The target was a bacterial protein containing a DUF1287 domain. Its binding site combined short stretches of strand with neighbouring loops, offering a mix of hydrophobic side chains and glycine-rich backbone.

Target sequence: MITMSRYCRLITSLLLAMTSIAASATTPEQLVRDAAKQIGVTLTYDPSYRRLDYPNGDAPRNTGVCTDVVIRAYRDAYGFDLQRAVHEDMRKHFSRYPKNWGLRGPDRNIDHRRVPNLMRFLQRQGASLTVSKDAADYQTGDIVTWNLGGGITHIGLVDSGFVPGTKRPLVIHNIGAGTVREDILFRYTVTGHYRWSPAVSPATDQDSRGLPAPRDAAAQR

The starting design was a 65-residue minibinder: MKVYPIVVDKAQLEKFEEKLEELKKKGDVKYFRAEGQHSKNHDAFLVFVKNEESEALLKPFSAEE

Predicted structure:
């Protein structure tokens, strides 16, 4: 009788452990493969303000802005909704986000589509890495941000492929010509480097994600 | 085409946009306003230039930091 009780508890523990492992199984390579599916589909750049569905709002996939490359990759690979995640974090912690636009509160149509907000969100998730001039520090699926000049912000994903004959990774991004692979990692000033996997399975509730206490504000400005 | 990111003082905006439309009609540029960029006195653009001559015509409008 006692022996059967121990086996039932052991089986239950193993199933919970397997579930936890499966929830973290999506890889940086899968993130990049799904981002690359935007190539030839997202053909234009359109910075116009849009009202979006909420949650899981998106612009038409034939267009977008630089942040949409990352947002769509996380949706497609992880089933993770950065629109909801960023907006809900801004709703709870608005004072911790950049004030570049003079807004009194969050806007779920655009919060996640602004590079400074994504940078702060990723920092608040503990995803920040050292900004390095060494190509070897940038790995498949990393998020990189840039100053293109004059404070113009940009964002992209580190590809699994390299510039031919080098160890410098290509970047998947949309700077104005739709989603493409391009050698831009060090073409502009790097302002942020992030590595992040959401801890939940597809279509999960954002409230299940614990947010760490804020660290020093190293926000790009 | 090559991307030319440029920030322009609002005081110059009308003349800058006139130049952009002139070059666009010639097929020498394509351009977009940059999303989410805020400066009280500036506007930001992503300009695709066909050649160095078109970039040089736009450079005088740059609000240097």
């Amino acid at each position: 009788m006692i022996t059967m009780s121990r086996y039932c508890r052991l089986i239950t523990s193993l199933l919970l452990a397997m579930t936890s492992i499966a929830a973290s199984a999506t890889t940086p390579e899968q993130l990049v493969r799904d981002a690359a599916k935007q190539i030839g589909v997202t053909l234009t750049y359109d910075p116009s303000y849009r009202r979006l569905d909420y949650p899981n709002g998106d612009a038409p996939r034939n267009t977008g802005v630089c942040t949409d490359v990352v947002i769509r990759a996380y949706r497609d690979a992880y089933g993770f909704d950065l629109q909801r995640a960023v907006h809900e974090d801004m709703r709870k912690h608005f004072s911790r986000y950049p004030k570049n636009w003079g807004l009194r509160g969050p806007d779920r149509n655009i919060d996640h589509r602004r590079v400074p907000n994504l940078m702060r969100f990723l920092q608040r998730q503990g995803a920040s890495l050292t900004v390095s001039k060494d190509a070897a520090d940038y790995q498949t699926g990393d998020i990189v941000t840039w100053n293109l000049g004059g404070g113009i912000t940009h964002i992209g994903l580190v590809d699994s492929g390299f510039v031919p004959g080098t160890k410098r990774p290509l970047v998947i991004h949309n700077i104005g010509a739709g989603t493409v692979r391009e050698d831009i990692l060090f073409r502009y000033t790097v302002t942020g480097h992030y590595r992040w996997s959401p801890a939940v399975s597809p279509a999960t509730d954002q409230d299940s994600r614990g947010l760490p206490a804020p660290r020093d504000a190293a926000a790009q400005r | 085409m090559k991307v030319y990111p440029i920030v322009v003082d609002k005081a110059q905006l009308e003349k800058f946009e006139e130049k952009l439309e002139e070059l666009k009609k010639k097929g020498d540029v394509k351009y977009f306003r940059a999303e989410g960029q805020h400066s009280k006195n500036h506007d930001a653009f992503l300009v695709f230039v066909k050649n160095e001559e078109s970039e040089a015509l736009l450079k005088p409008f740059s609000a240097e930091e």

On the binder's first strand, Val3 rested against target Ile175, Pro5 against target Leu148, and Val7 against target Gly150 and Ile152. Its second strand placed Phe32 on target Tyr45 and Ala34 on target Ile152. From its third strand, Ala44 met target Ile152, Leu46 met target Tyr45, and Phe48 covered target Ile175 and Gly176.

Each mutant was made from the best design so far, the incumbent. All structures and binding changes here were computed predictions, not measurements.

In the K30M mutant, the predicted interaction with the target was weakened. Binder Lys30, on the second strand, had no consistent partner, yet with methionine there the binder could not be placed reliably. The swap removed a positive charge, but the starting contacts did not explain why that should matter.

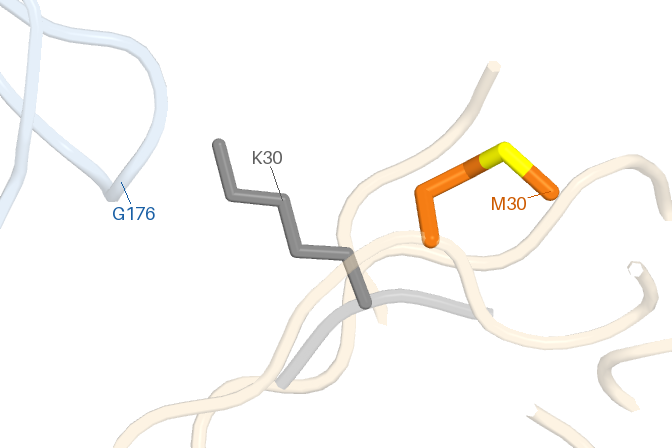
The K30M swap near target Gly176, with the old side chain in gray, the new one in orange and the target in blue. Here and below, any dashes link polar atoms that lie close in one sampled model; some don't hold up in repeat predictions, and the text doesn't count them.

The mutant combining F32I, E35M and H38M was predicted to bind worse than the incumbent. Binder Phe32 had leaned on target Tyr45, while in the binder's loop Glu35 only grazed target Ile110 and His38 had no regular contact. No dependable arrangement emerged afterwards. Losing the packing between aromatic rings was a plausible cause, though the loop swaps could also have contributed.

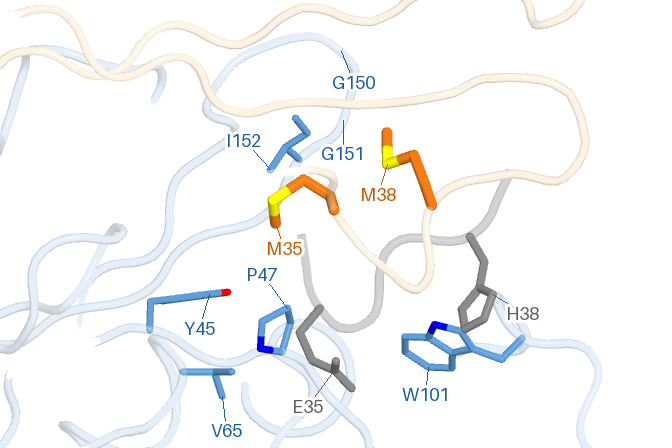
H38M and E35M, with target residues including Tyr45, Trp101 and Ile152.

The E65Q swap improved predicted affinity for the target and was carried forward. It neutralized the side chain of the binder's last residue, which made no steady contact as either glutamate or glutamine. Elsewhere, binder Gln37 gained packing against target Pro116, so any benefit appeared to be indirect.

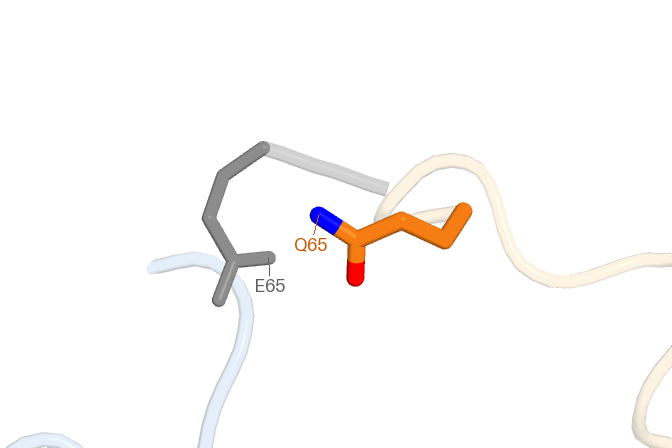
E65Q, with no target residue close enough to be drawn.

The verdict on H42Y was reduced binding in the prediction. Neither histidine nor tyrosine held on to the target from this third-strand position, but the binder shifted. Its Val7 left target Ile152, its Gln37 traded packing on target Pro116 for Gly151, and its Glu35 lost the salt bridge that the incumbent made with target Arg114. A residue outside the interface could apparently still disturb it.

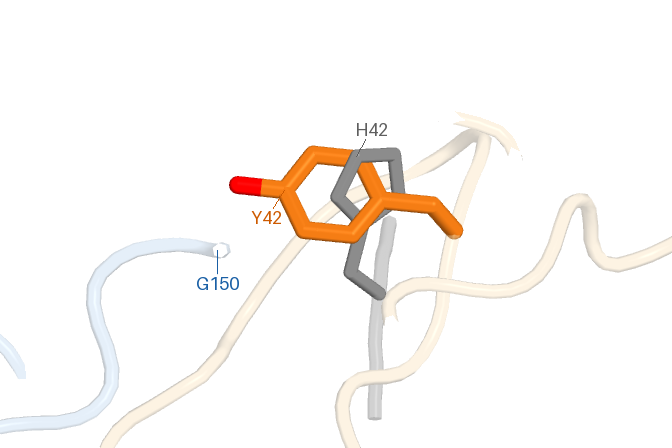
H42Y, shown with target Gly150.

Together, F32A, L46G and E64R were strongly unfavorable for predicted binding. In the incumbent, binder Phe32 lay against target Tyr45 and Pro47, binder Leu46 brushed the surrounding hydrophobic residues, and Glu64 in the binder's tail touched target Gly150. The mutant's position was uncertain. Alanine and glycine strip away much nonpolar surface, and glycine tends to destabilize strands, so both packing and fold may have suffered.

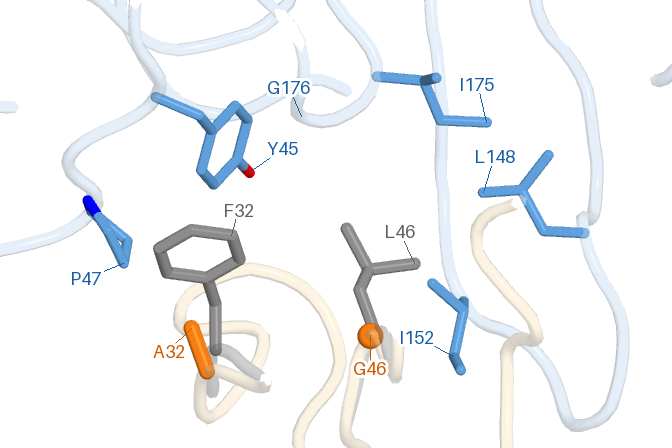
F32A and L46G, with target residues including Tyr45, Pro47 and Ile175.

Relative to the incumbent, P5G with E64K made a poorer predicted binder. Binder Pro5 had pressed its ring against target Leu148, whereas glycine formed a hydrogen bond between their backbones. Binder Lys64 lost the glutamate's contact with target Gly150. As the binder moved, its Val3 gained a backbone hydrogen bond to target Tyr188, but its Val7 came off target Ile152 and its Gln37 off target Pro116 and Gly151. The new bonds seemingly did not repay those losses.

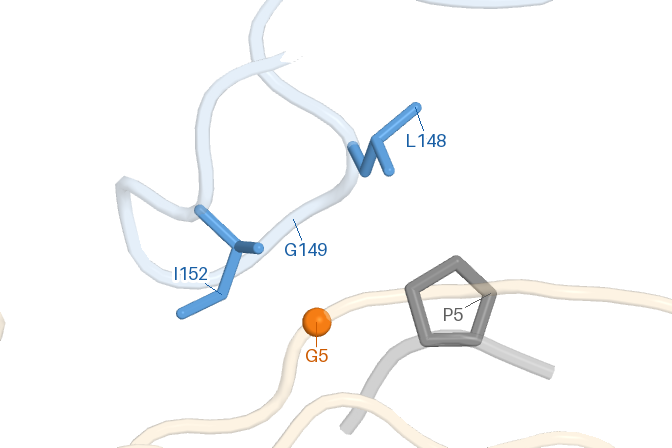
P5G beside target Leu148, Gly149 and Ile152.

In the mutant carrying V3L and H38E, the modelled interaction was weakened. Binder Val3 had sat against target Ile175, and binder His38 had skimmed target Gly150 and Gly151. No trustworthy placement remained to inspect. That glycine loop offers no positive side chain to a glutamate, but the effects of the two swaps could not be separated.

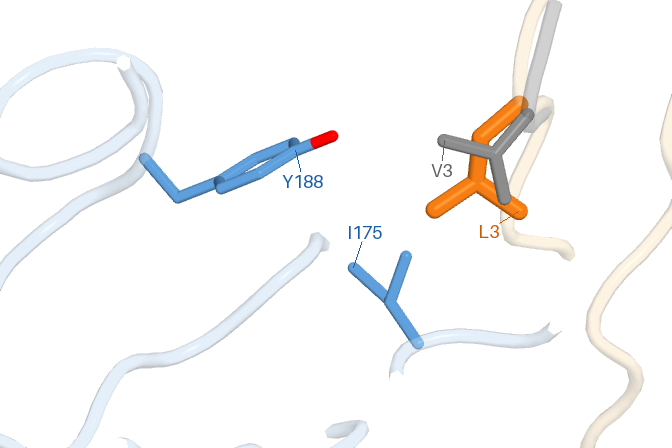
V3L with target Ile175 and Tyr188.

The combination of E35R, L46A and E64R came out far worse than the incumbent in predicted binding. Binder Glu35 had formed a salt bridge with target Arg114 and hydrogen bonded through backbone to target Thr153. Arginine there would bring like charges together, while alanine shortened binder Leu46 and the tail swap reversed a charge beside target Gly150. Any of these might explain why the binder found no clear seat.

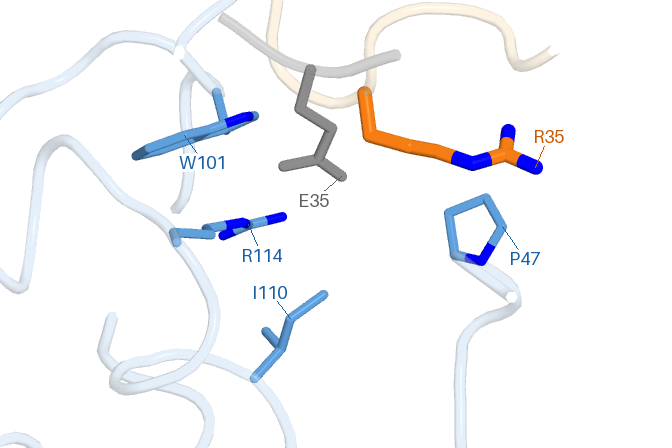
E35R among target Pro47, Trp101, Ile110 and Arg114.

Pairing E35G with E64S weakened predicted affinity. Glycine could not preserve binder Glu35's salt bridge to target Arg114, and serine offered less reach than binder Glu64 toward target Gly150. The complex was poorly defined, perhaps also because glycine made the binder's loop more flexible.

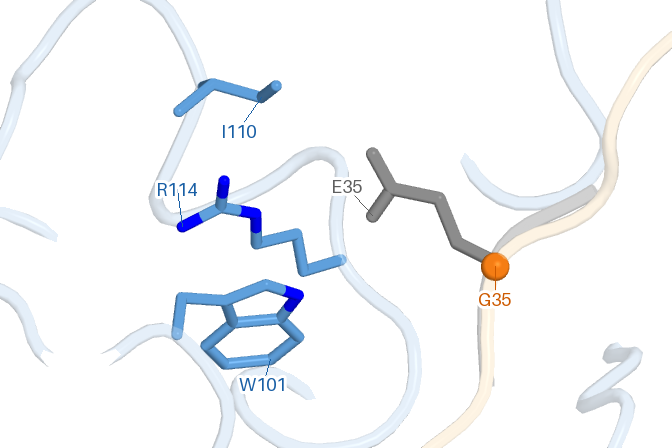
E35G with target Trp101, Ile110 and Arg114.

For V3L, H38I and L46K together, the verdict was improved predicted binding, and this mutant became the incumbent. Where binder Leu46 had made only glancing contacts, Lys46 packed against target Tyr45 and Ile152 and hydrogen bonded to Tyr45 and the backbone of target Ile175. Lysine seemed suited to this spot because its hydrocarbon stem can lie along nonpolar groups while its amino tip reaches oxygen atoms.

Binder Leu3 kept target Ile175 and also reached Tyr188, while binder Ile38 lightly touched target Gly150, Gly151 and Ile152. The binder's unchanged Lys30 gained a hydrogen bond to the backbone of target Gly176. V3L had now appeared in both a losing and a winning mutant, a reminder that a group's result is no verdict on each member.

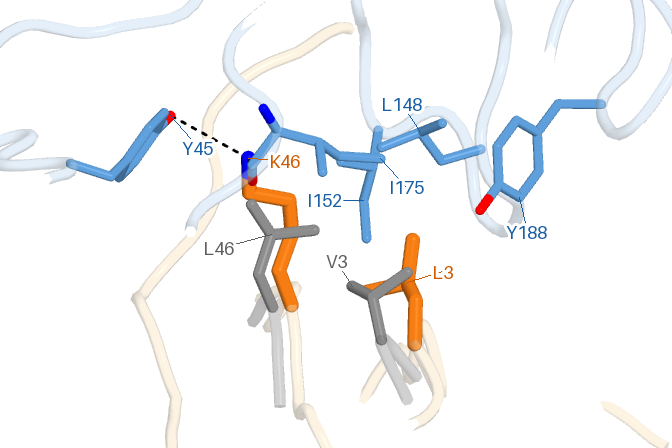
L46K and V3L with target Tyr45, Leu148, Ile152, Ile175 and Tyr188.

The joint effect of F32G, I38R and E64M was very unfavorable for computed binding. Glycine removed the binder ring that had covered target Tyr45, Pro47 and Gly176, and the model could no longer settle on a placement. Binder Ile38 and Glu64 had made only faint contacts around target Gly150, so the missing ring was the likeliest cause, although it was not tested alone.

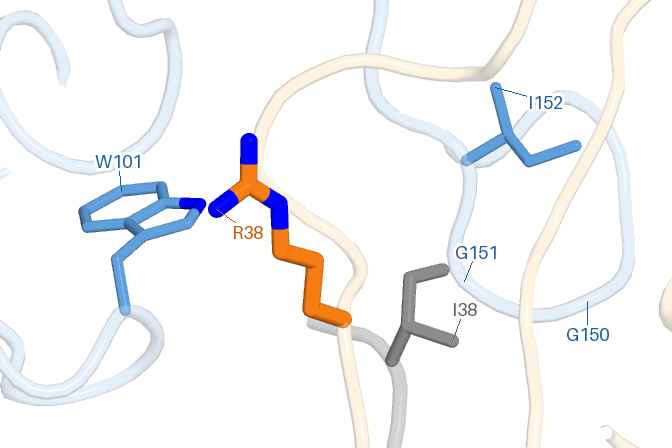
I38R near target Trp101, Gly150, Gly151 and Ile152.

Compared with the incumbent, Q37I, F45T and K46H produced a far poorer predicted binder. Binder Gln37 had shared a backbone hydrogen bond with target Gly151, and binder Phe45, on the third strand, had just grazed target Ile152. The new geometry was unreliable. Histidine probably lacked the reach to reproduce binder Lys46's hydrogen bonds, and losing a bulky phenylalanine may have unsettled the binder's own fold.

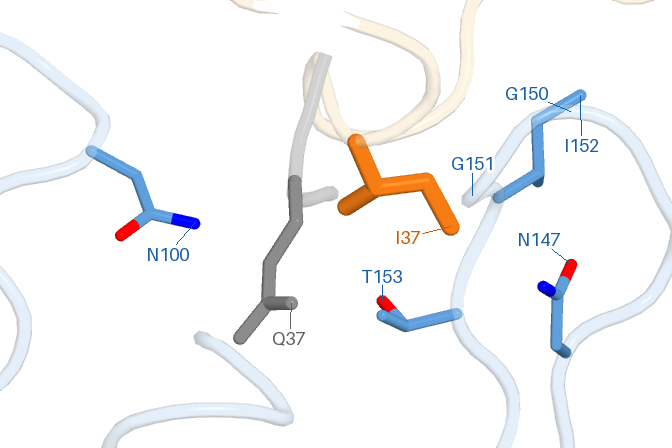
Q37I with target residues including Asn100, Gly151 and Thr153.

With I6M, E35K and E64D, the predicted interaction was weakened. Binder position 6 stayed in marginal contact with target Ile152, and binder Asp64 lost the glutamate's light touch on target Gly150. Binder Lys35 gave up the salt bridge to target Arg114, instead meeting target Pro47 and Gln220 and hydrogen bonding to the backbone of target Arg113. That put it near the arginine's positive charge, which may have offset the new contacts.

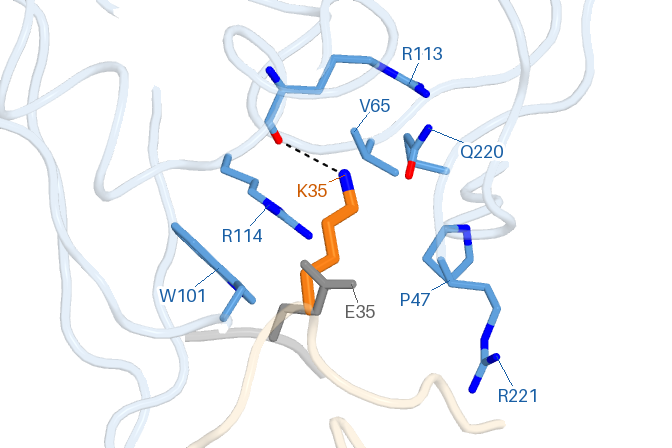
E35K with target residues including Pro47, Arg113, Arg114 and Gln220.

The mutant with A34M and A44G was predicted to bind far better than the incumbent and replaced it. Both binder alanines, on neighbouring strands, had rested on target Ile152. Binder Met34 now reached target Tyr45 and Pro47, while binder Gly44 retained only a trace of the old contact.

The binder's intervening loop also engaged: Ile38 packed against target Ile152, Ser39 made a backbone hydrogen bond to target Trp101, and Lys40 lay against that same tryptophan. Binder Glu35's salt bridge disappeared despite the overall gain. Flexible methionine may have moulded itself to the target's rings while glycine made room for a closer fit, but neither swap could be credited alone.

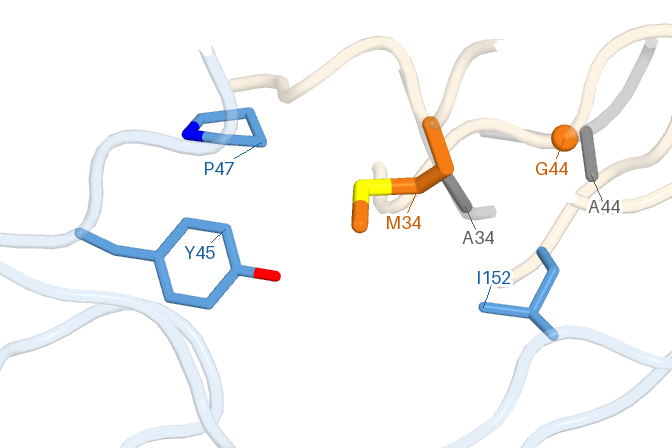
A34M and A44G with target Tyr45, Pro47 and Ile152.

Combining V7M, K46L and E64L sharply weakened predicted affinity. Binder Leu46 still touched target Tyr45 but lost lysine's hydrogen bonds and its packing on target Leu148 and Ile152. Binder Lys30 also let go of target Gly176, and binder Met7 met target Gly150 less closely than valine had. New contacts from binder Leu64 to target Gly150 and from binder Lys40 to target Asn100 apparently could not compensate.

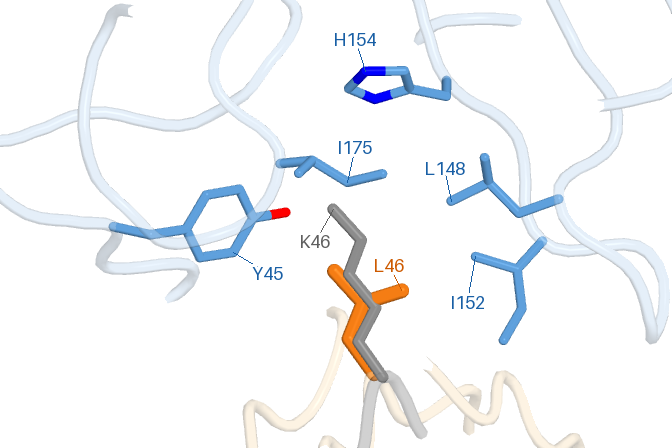
K46L with target Tyr45, Leu148, Ile152, His154 and Ile175.

The verdict on K10A, S39L and K46M was greatly reduced binding in the model. Binder Met46 preserved packing on target Tyr45 and Ile152 but none of the hydrogen bonding, and binder Lys30 and Phe32 both lost target Gly176. Methionine resembles lysine in shape, which suggested that the amino tip mattered. However, the swaps at binder helix position 10 and loop position 39 also gave up contact with target Trp101, so the cost may have been shared.

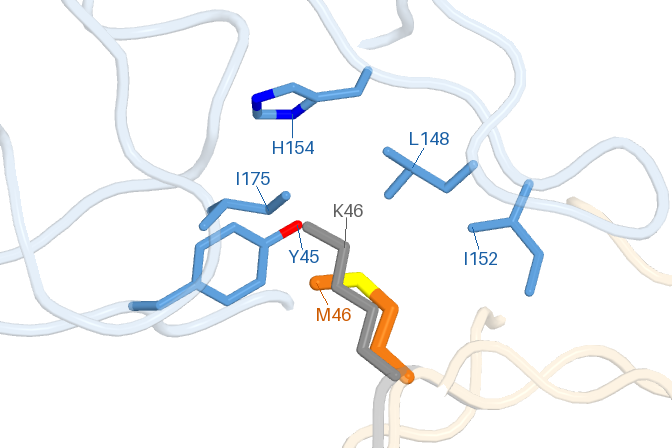
K46M amid target Tyr45, Leu148, Ile152, His154 and Ile175.

The effect of K10W with F32K was strongly unfavorable for predicted binding. Binder Lys10 had only brushed target Trp101, whereas binder Phe32 had spanned target Tyr45, Pro47 and Gly176. No convincing complex was found. A thin, charged lysine was probably a poor substitute for that broad ring, though the bulky tryptophan may have added trouble.

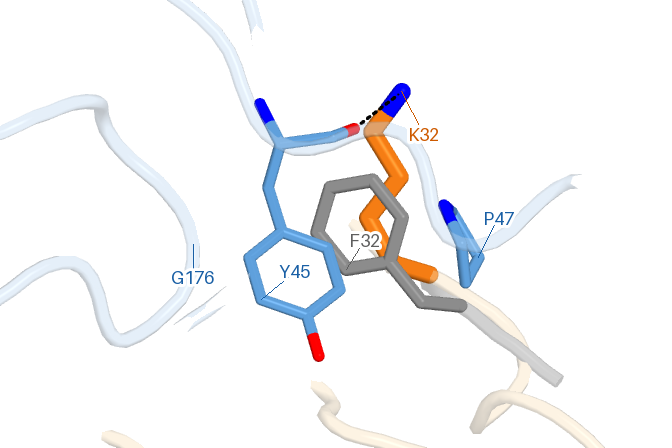
F32K with target Tyr45, Pro47 and Gly176.

Relative to the incumbent, R33H made a poorer predicted binder. On the binder's second strand, Arg33 had scarcely reached target Pro47. Histidine packed against target Tyr45, Pro47 and Gly176 and hydrogen bonded to the Gly176 backbone. But the binder shifted, and despite further gains at its Val7 and Glu35, its Leu3 lost target Leu148 and Tyr188 and its Pro5 lost target Gly149. A richer local fit seemed to come at the expense of the first strand's grip.

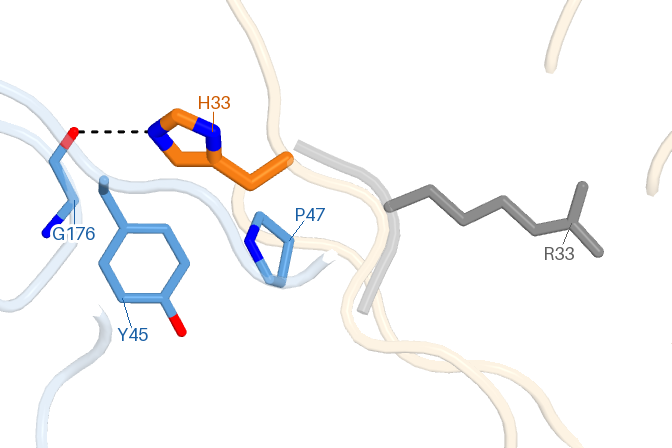
R33H with target Tyr45, Pro47 and Gly176.

The best design overall was therefore the one that added A34M and A44G to the earlier E65Q, V3L, H38I and L46K. It had a confidently modelled interface and was predicted to bind far better than the start.

Final sequence: MKLYPIVVDKAQLEKFEEKLEELKKKGDVKYFRMEGQISKNHDGFKVFVKNEESEALLKPFSAEQ

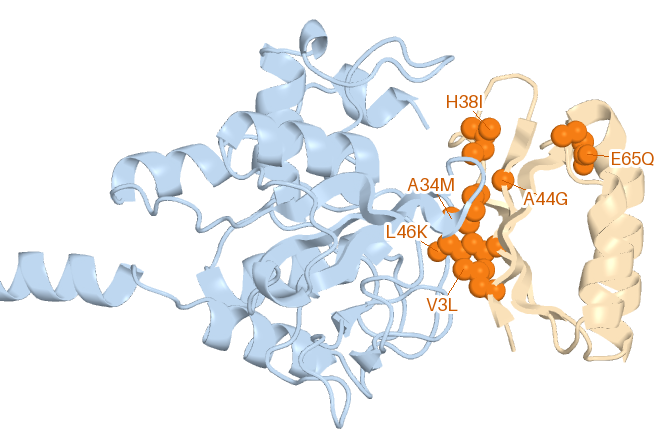
The whole final complex, with the target in pale blue, the binder in pale orange and side chains that differ from the start as orange spheres.

Against this target, the predictions favored broad nonpolar cover over Tyr45 and Pro47, supplied by an aromatic ring at binder position 32 and a methionine at 34. At binder position 46 they favored lysine, which combined packing with hydrogen bonds to target Tyr45 and the Ile175 backbone. Nearby, binder Lys30 bonded to the backbone of target Gly176, and binder Phe48 covered target Ile175 and Gly176.

Around that centre, the preferred design used hydrophobic Leu3, Pro5 and Val7 to meet target Leu148 through Gly150, Ile175 and Tyr188. It kept position 44 tiny, set Ile38 against target Gly151 and Ile152, and brought Ser39 and Lys40 to target Trp101.

The predictions argued against removing the ring at binder position 32, replacing either interface lysine at 30 or 46, putting positive charge at 35 near the target's arginines, or gaining local contacts that pulled the first strand out of place. Much of that evidence came from grouped swaps, so it supported this combination of side chains more firmly than any one of them.